A binder of the ribosomal RNA small subunit methyltransferase Nep1 from Thermoplasmata has to reconcile two kinds of chemistry. The site exposes nonpolar side chains on its helices, with acidic residues among them and polar and basic groups alongside. Covering the first kind means approaching the second, whose bonds to water are costly to break.

Target sequence: MLADSELELVPPEIASLPAVKRDAERRGKKAKELLLDSSLHHSAMKGLLDEKRRGRPDIVHISLLIANESILNREGMLDMAVHTRNNEAIKISPEMKVIKNYNRFKGLIEQLFKEGEVPPGNPLMRMESRGVTEIVNEINADKVIVLSENGEAKPLEDAFTENSACIIGGFPHGDFISNVKEIADEVIAIYPSPLPAWIALMEAIVAYERKFVKSYL

The binder is a 69-residue minibinder with two helices joined by a loop. Starting sequence: MTEEELKLKQLKRIYRYYYAMLGIIEEILKNVVDNPDDDEEDNLDQIEYAMRLLDEASKEAEKELKELQ

All structures and binding effects described here are computed, with none measured. Each trial makes one mutation in the reference, meaning the best design so far.

Trial 1 makes D45→E in the binder's second helix, where the aspartate forms a salt bridge with target R26 and a hydrogen bond with target N103. The mutation is predicted to disfavor binding. No reliable model of the complex results, but the extra methylene may make both partners harder to reach in this design.

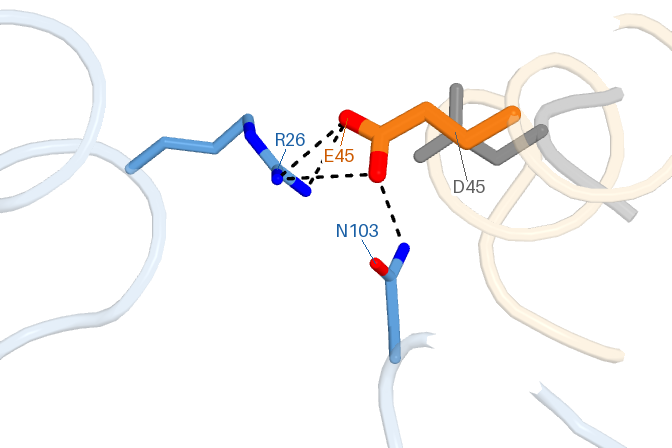
D45→E beside target R26 and N103, with the old side chain in gray, the new one in orange and target residues in blue. Dashes in these pictures mark polar contacts in a single prediction; a bond that most other predictions lack is treated as absent in the text.

Trial 2, Y49→I, replaces a second-helix tyrosine that lies against target D58, H61 and Y102 and hydrogen-bonds to H61. Upon this mutation, the complex is expected to form far less readily. The new contacts are uncertain, although a short, branched side chain presumably supplies neither the ring's broad face nor its hydrogen bond.

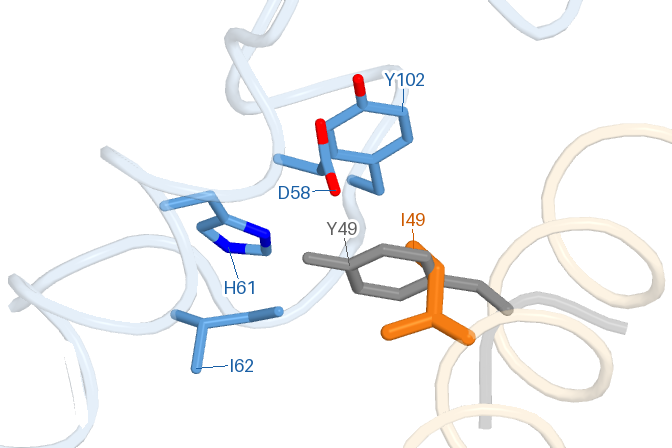
Y49→I with target D58, H61, I62 and Y102.

Trial 3 introduces I28→E in the first helix, at a residue that only grazes target K100. Swapping in glutamate is predicted to leave a much weaker binder. The variant cannot be placed with confidence, and so light a contact does not explain the loss. Burying a charge or disturbing the binder's own packing may be responsible.

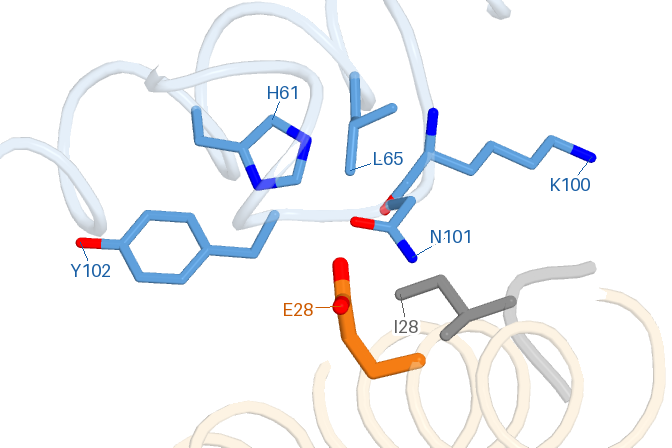
I28→E with target H61, L65, K100, N101 and Y102.

Trial 4 tests E67→I near the end of the second helix, where glutamate rests on target Y191 and hydrogen-bonds to it. Carrying isoleucine, the binder is computed to bind about as well as the reference, which stays unchanged. Isoleucine hardly reaches Y191, suggesting that this peripheral hydrogen bond contributes little.

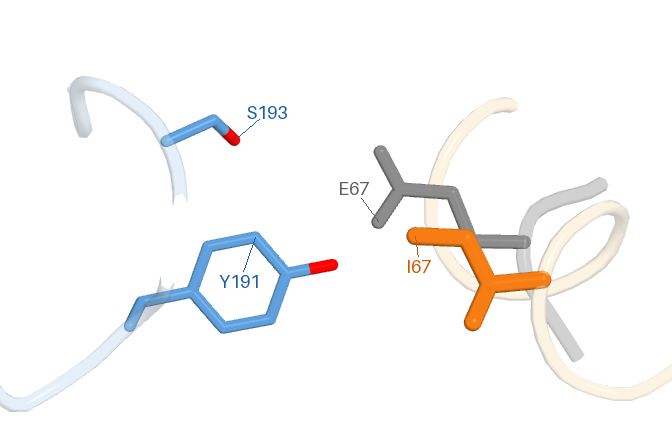
E67→I beside target Y191 and S193.

Trial 5, D45→N, returns to the aspartate that links target R26 and N103. In the model, this mutation disfavors binding. The bound arrangement is unresolved, but asparagine preserves size while removing charge, so loss of the salt bridge is a plausible cause.

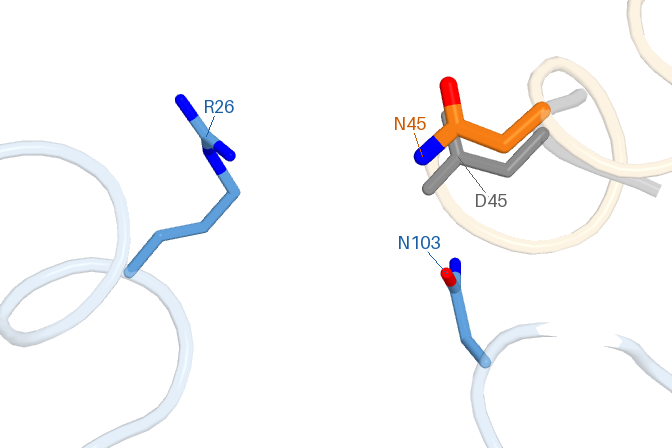
D45→N beside target R26 and N103.

Trial 6 makes Y49→R, again replacing the ring that meets target D58, H61 and Y102. With arginine there, the complex is predicted to form far less readily, and no dependable structure emerges. Arginine could in principle pair with D58, but together with the isoleucine result, this points to a preference for tyrosine's flat ring and hydroxyl.

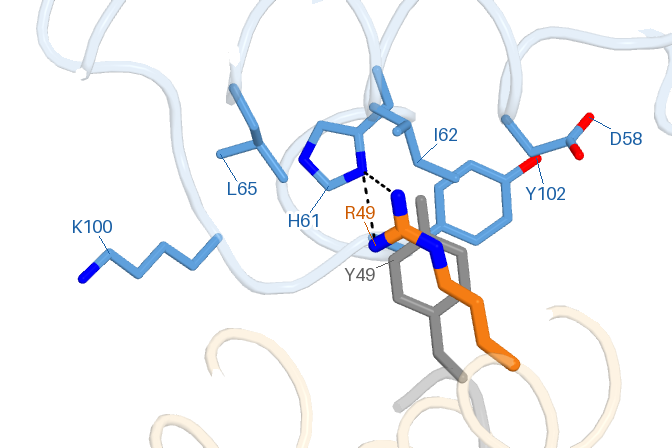
Y49→R among target D58, H61, I62, L65, K100 and Y102.

Trial 7 introduces E27→L in the first helix. The glutamate touches target K100 and forms a salt bridge with it, while lying near the like charge of target E69. Swapping in leucine is expected to give a stronger binder, and this variant becomes the reference. Leucine lies against both E69 and K100, and binder N31 now touches K100 too. The gain may reflect the departure of an awkwardly placed glutamate more than the new packing.

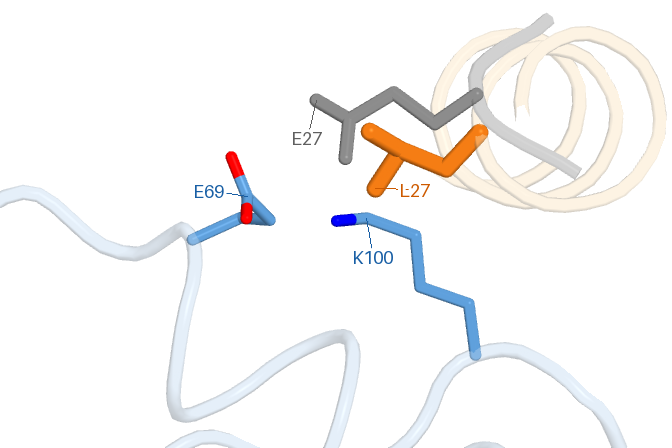
E27→L beside target E69 and K100.

Trial 8 tests D42→N early in the second helix, where aspartate hydrogen-bonds to target N101 and N103. Carrying the amide, the binder is predicted to bind like the reference, so D42 stays. Asparagine keeps both hydrogen bonds and also rests on N103, implying that these neutral partners do not require a charge.

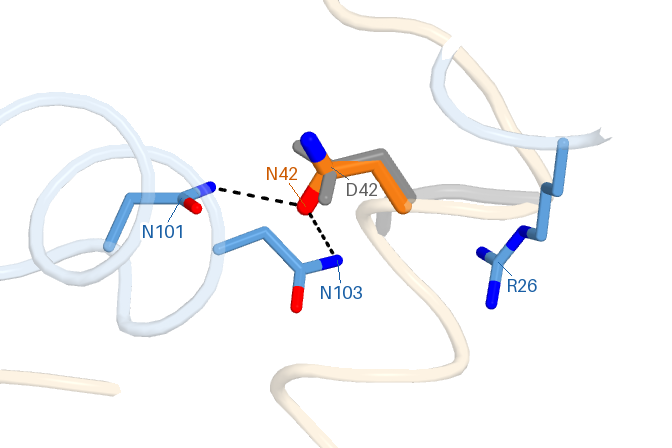
D42→N with target R26, N101 and N103.

Trial 9, Q46→E, alters a second-helix glutamine that contacts target N101 and Y102 and hydrogen-bonds to the Y102 backbone. The mutation is computed to disfavor binding. Glutamate retains these contacts and adds a hydrogen bond to the N103 backbone, so the contacts alone do not explain the result. Stripping water from a carboxylate may cost more than the added bond repays.

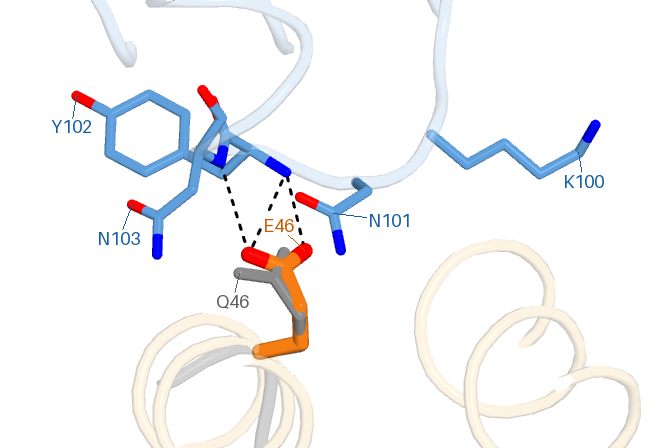
Q46→E with target K100, N101, Y102 and N103.

Trial 10 makes E64→Q late in the second helix, where glutamate just brushes target L195. Upon this mutation, the complex is predicted to form more readily, and Q64 joins L27 in the reference. Glutamine makes only glancing contact with target L195 and I199, while binder R16 loses its packing against target M202. These changes offer no clear explanation, though a neutral amide may be easier to accommodate beside nonpolar residues.

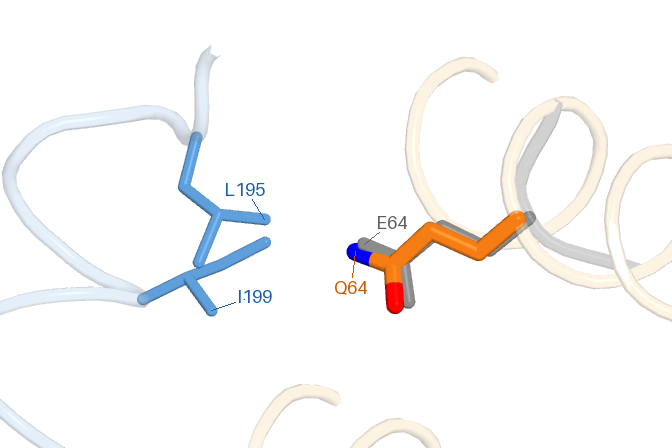
E64→Q beside target L195 and I199.

Trial 11 introduces A20→G in the first helix, removing a methyl group that sits against target M202. The swap yields a stronger binder in the model and is carried forward. Glycine scarcely meets M202, but the neighboring binder residue M21 now packs against it. The vacated space may allow a better fit, enough to offset glycine's usual cost to helix stability.

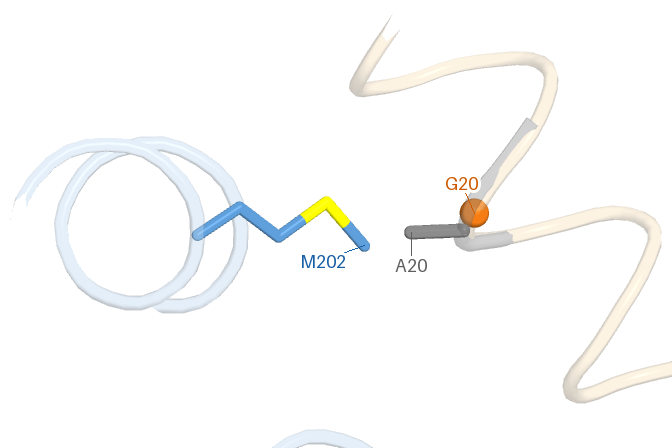
A20→G beside target M202.

Trial 12 repeats D45→E in the updated reference, where aspartate still engages target R26 and N103. Carrying glutamate, the binder is now expected to bind like the reference, and D45 is retained. Both the salt bridge and the hydrogen bond survive. The contrast with trial 1 suggests that tolerance for the longer acid depends on the rest of the interface.

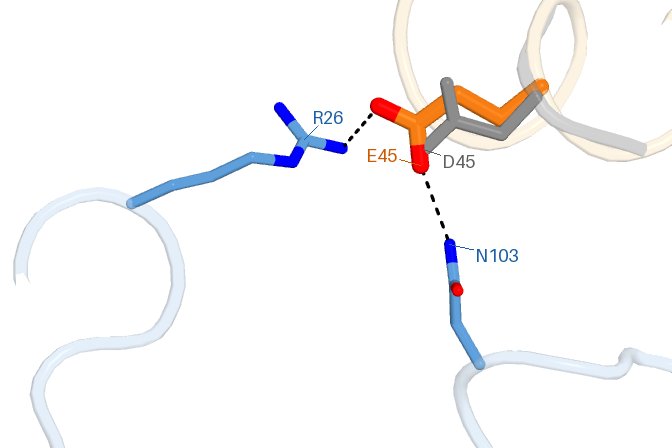
D45→E in the updated reference, with target R26 and N103.

Trial 13, R13→E, reverses the charge of a first-helix residue lying against target Y191, I199 and E203. This mutation is predicted to strongly disfavor binding. No trustworthy placement is found, but repulsion between the new carboxylate and E203 is a likely cause, along with the loss of arginine's long packing surface.

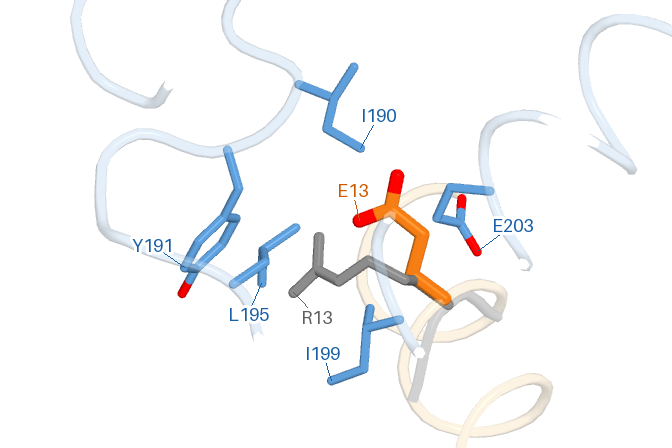
R13→E laid onto the earlier design's pose, with target I190, Y191, L195, I199 and E203.

Trial 14 tests Y17→N in the first helix, where the ring covers target I199 and M202. With asparagine, the complex is computed to form more readily, and the variant becomes the reference. N17 keeps contact with I199 and hydrogen-bonds to target E203. Elsewhere, binder I28 gains contact with target L65 and binder A57 with target W198, while binder R13, M21 and L53 lose their packing against target I199, M202 and W198, respectively. The benefit could come from the hydrogen bond, from resettling around a smaller side chain, or from both.

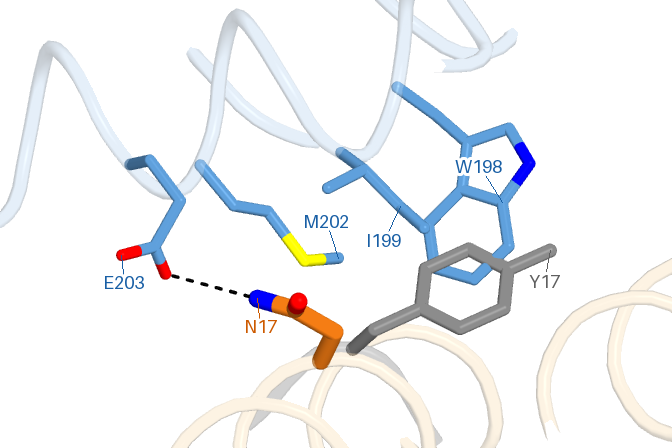
Y17→N with target W198, I199, M202 and E203.

Trial 15 makes N31→D toward the end of the first helix, where asparagine leans on target K100. Swapping in aspartate is predicted to leave an about equally good binder, so N31 stays. Aspartate still touches K100. Binder D39 gains a salt bridge with target R26 and binder Q46 gains contact with target Y102, but binder D38 loses its bridge to target R104. These shifts may roughly cancel.

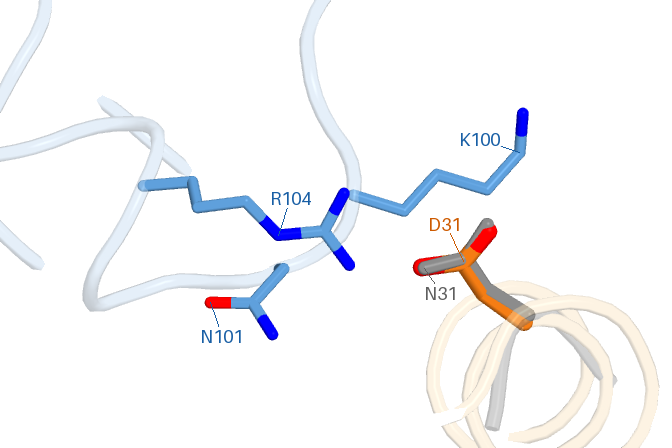
N31→D with target K100, N101 and R104.

Trial 16 introduces I24→K at a first-helix residue nestled against target L65 and I66. Carrying lysine, the binder is expected to bind far worse than the reference. Its bound geometry is uncertain, but the original arrangement would probably press a charged amine onto a nonpolar patch that cannot replace its water.

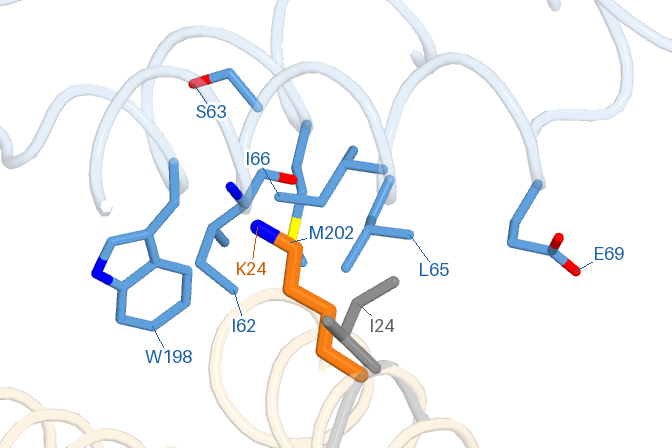
I24→K laid onto the earlier design's pose, with target residues including I62, L65, I66, W198 and M202.

Trial 17, L27→D, replaces the leucine lying against target E69 and K100. The mutation has a roughly neutral influence on predicted binding, and L27 remains. Aspartate contacts K100 and forms a salt bridge with it while sitting near E69, and binder I28 loses contact with target L65. Because the original glutamate has the same partners, charge alone cannot explain trial 7. Side-chain length or the intervening mutations may matter.

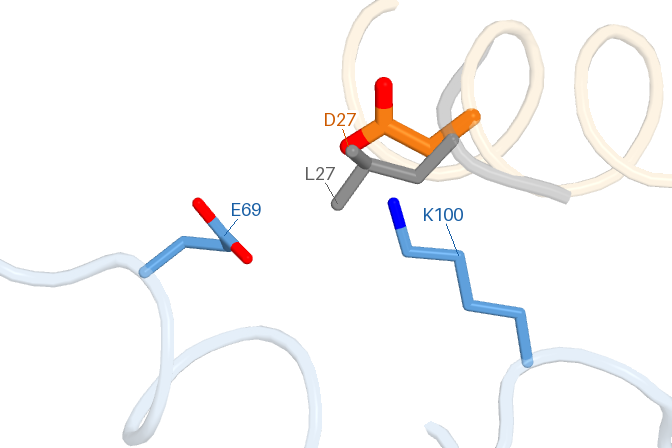
L27→D beside target E69 and K100.

Trial 18 tests L27→G, removing the side chain that spans target E69 and K100. Upon this mutation, the complex is predicted to form about as readily, and the reference stands. Glycine makes only faint contact with K100, which suggests that leucine's packing contributes little in this design.

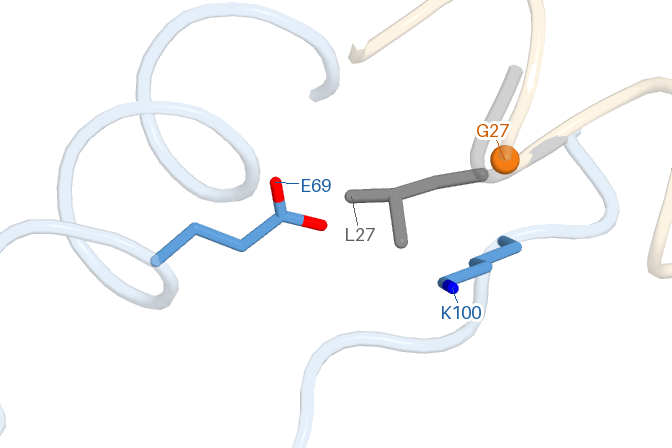
L27→G beside target E69 and K100.

The highest-ranked design of the series is that of trial 14, which combines Y17→N, A20→G, E27→L and E64→Q. It is predicted to bind far better than the starting design, and its interface is modelled with confidence.

Final sequence: MTEEELKLKQLKRIYRNYYGMLGIIELILKNVVDNPDDDEEDNLDQIEYAMRLLDEASKEAEKQLKELQ

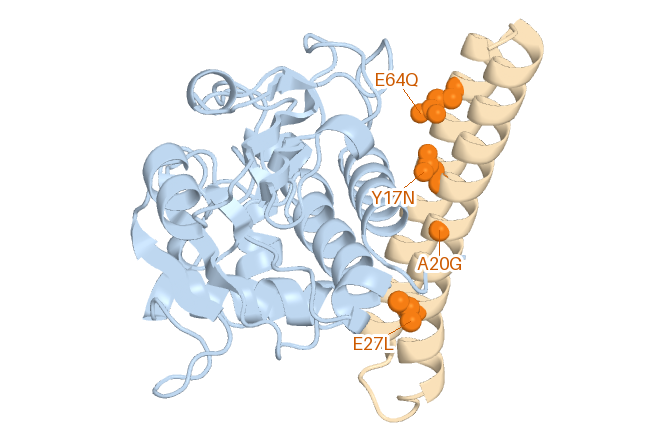
The whole final complex, with the target in pale blue, the binder in pale orange and the side chains that differ from the start as orange spheres.

Against this target, the predictions favor a binder with an uncharged center. Binder I24 and I28 provide nonpolar cover for the patch formed by target L65 and I66, while Y49 lays its ring against target D58, H61, I62 and Y102 and hydrogen-bonds to H61. Binder M21, L53 and A57 extend the cover to target I62 and W198, although no trial varies them. Facing the target helix that bears I199, M202 and E203, the favored residues are arginine at 13, a compact hydrogen-bonding asparagine at 17, glycine at 20 and neutral glutamine at 64.

On the polar flank, the predictions favor an acid at binder position 45 for target R26, with aspartate the safer length, and a neutral amide at 46 for the target's Y102 backbone. Binder positions 31 and 42 accept either aspartate or asparagine, 67 accepts glutamate or isoleucine, and 27 accepts leucine, aspartate or glycine in the final design. Glutamate at 27, 46 or 64 ranks below the neutral residue compared with it. The changes to avoid most, because their predicted losses are largest, are lysine at 24, glutamate at 28, charge reversal at 13 and removal of the tyrosine at 49.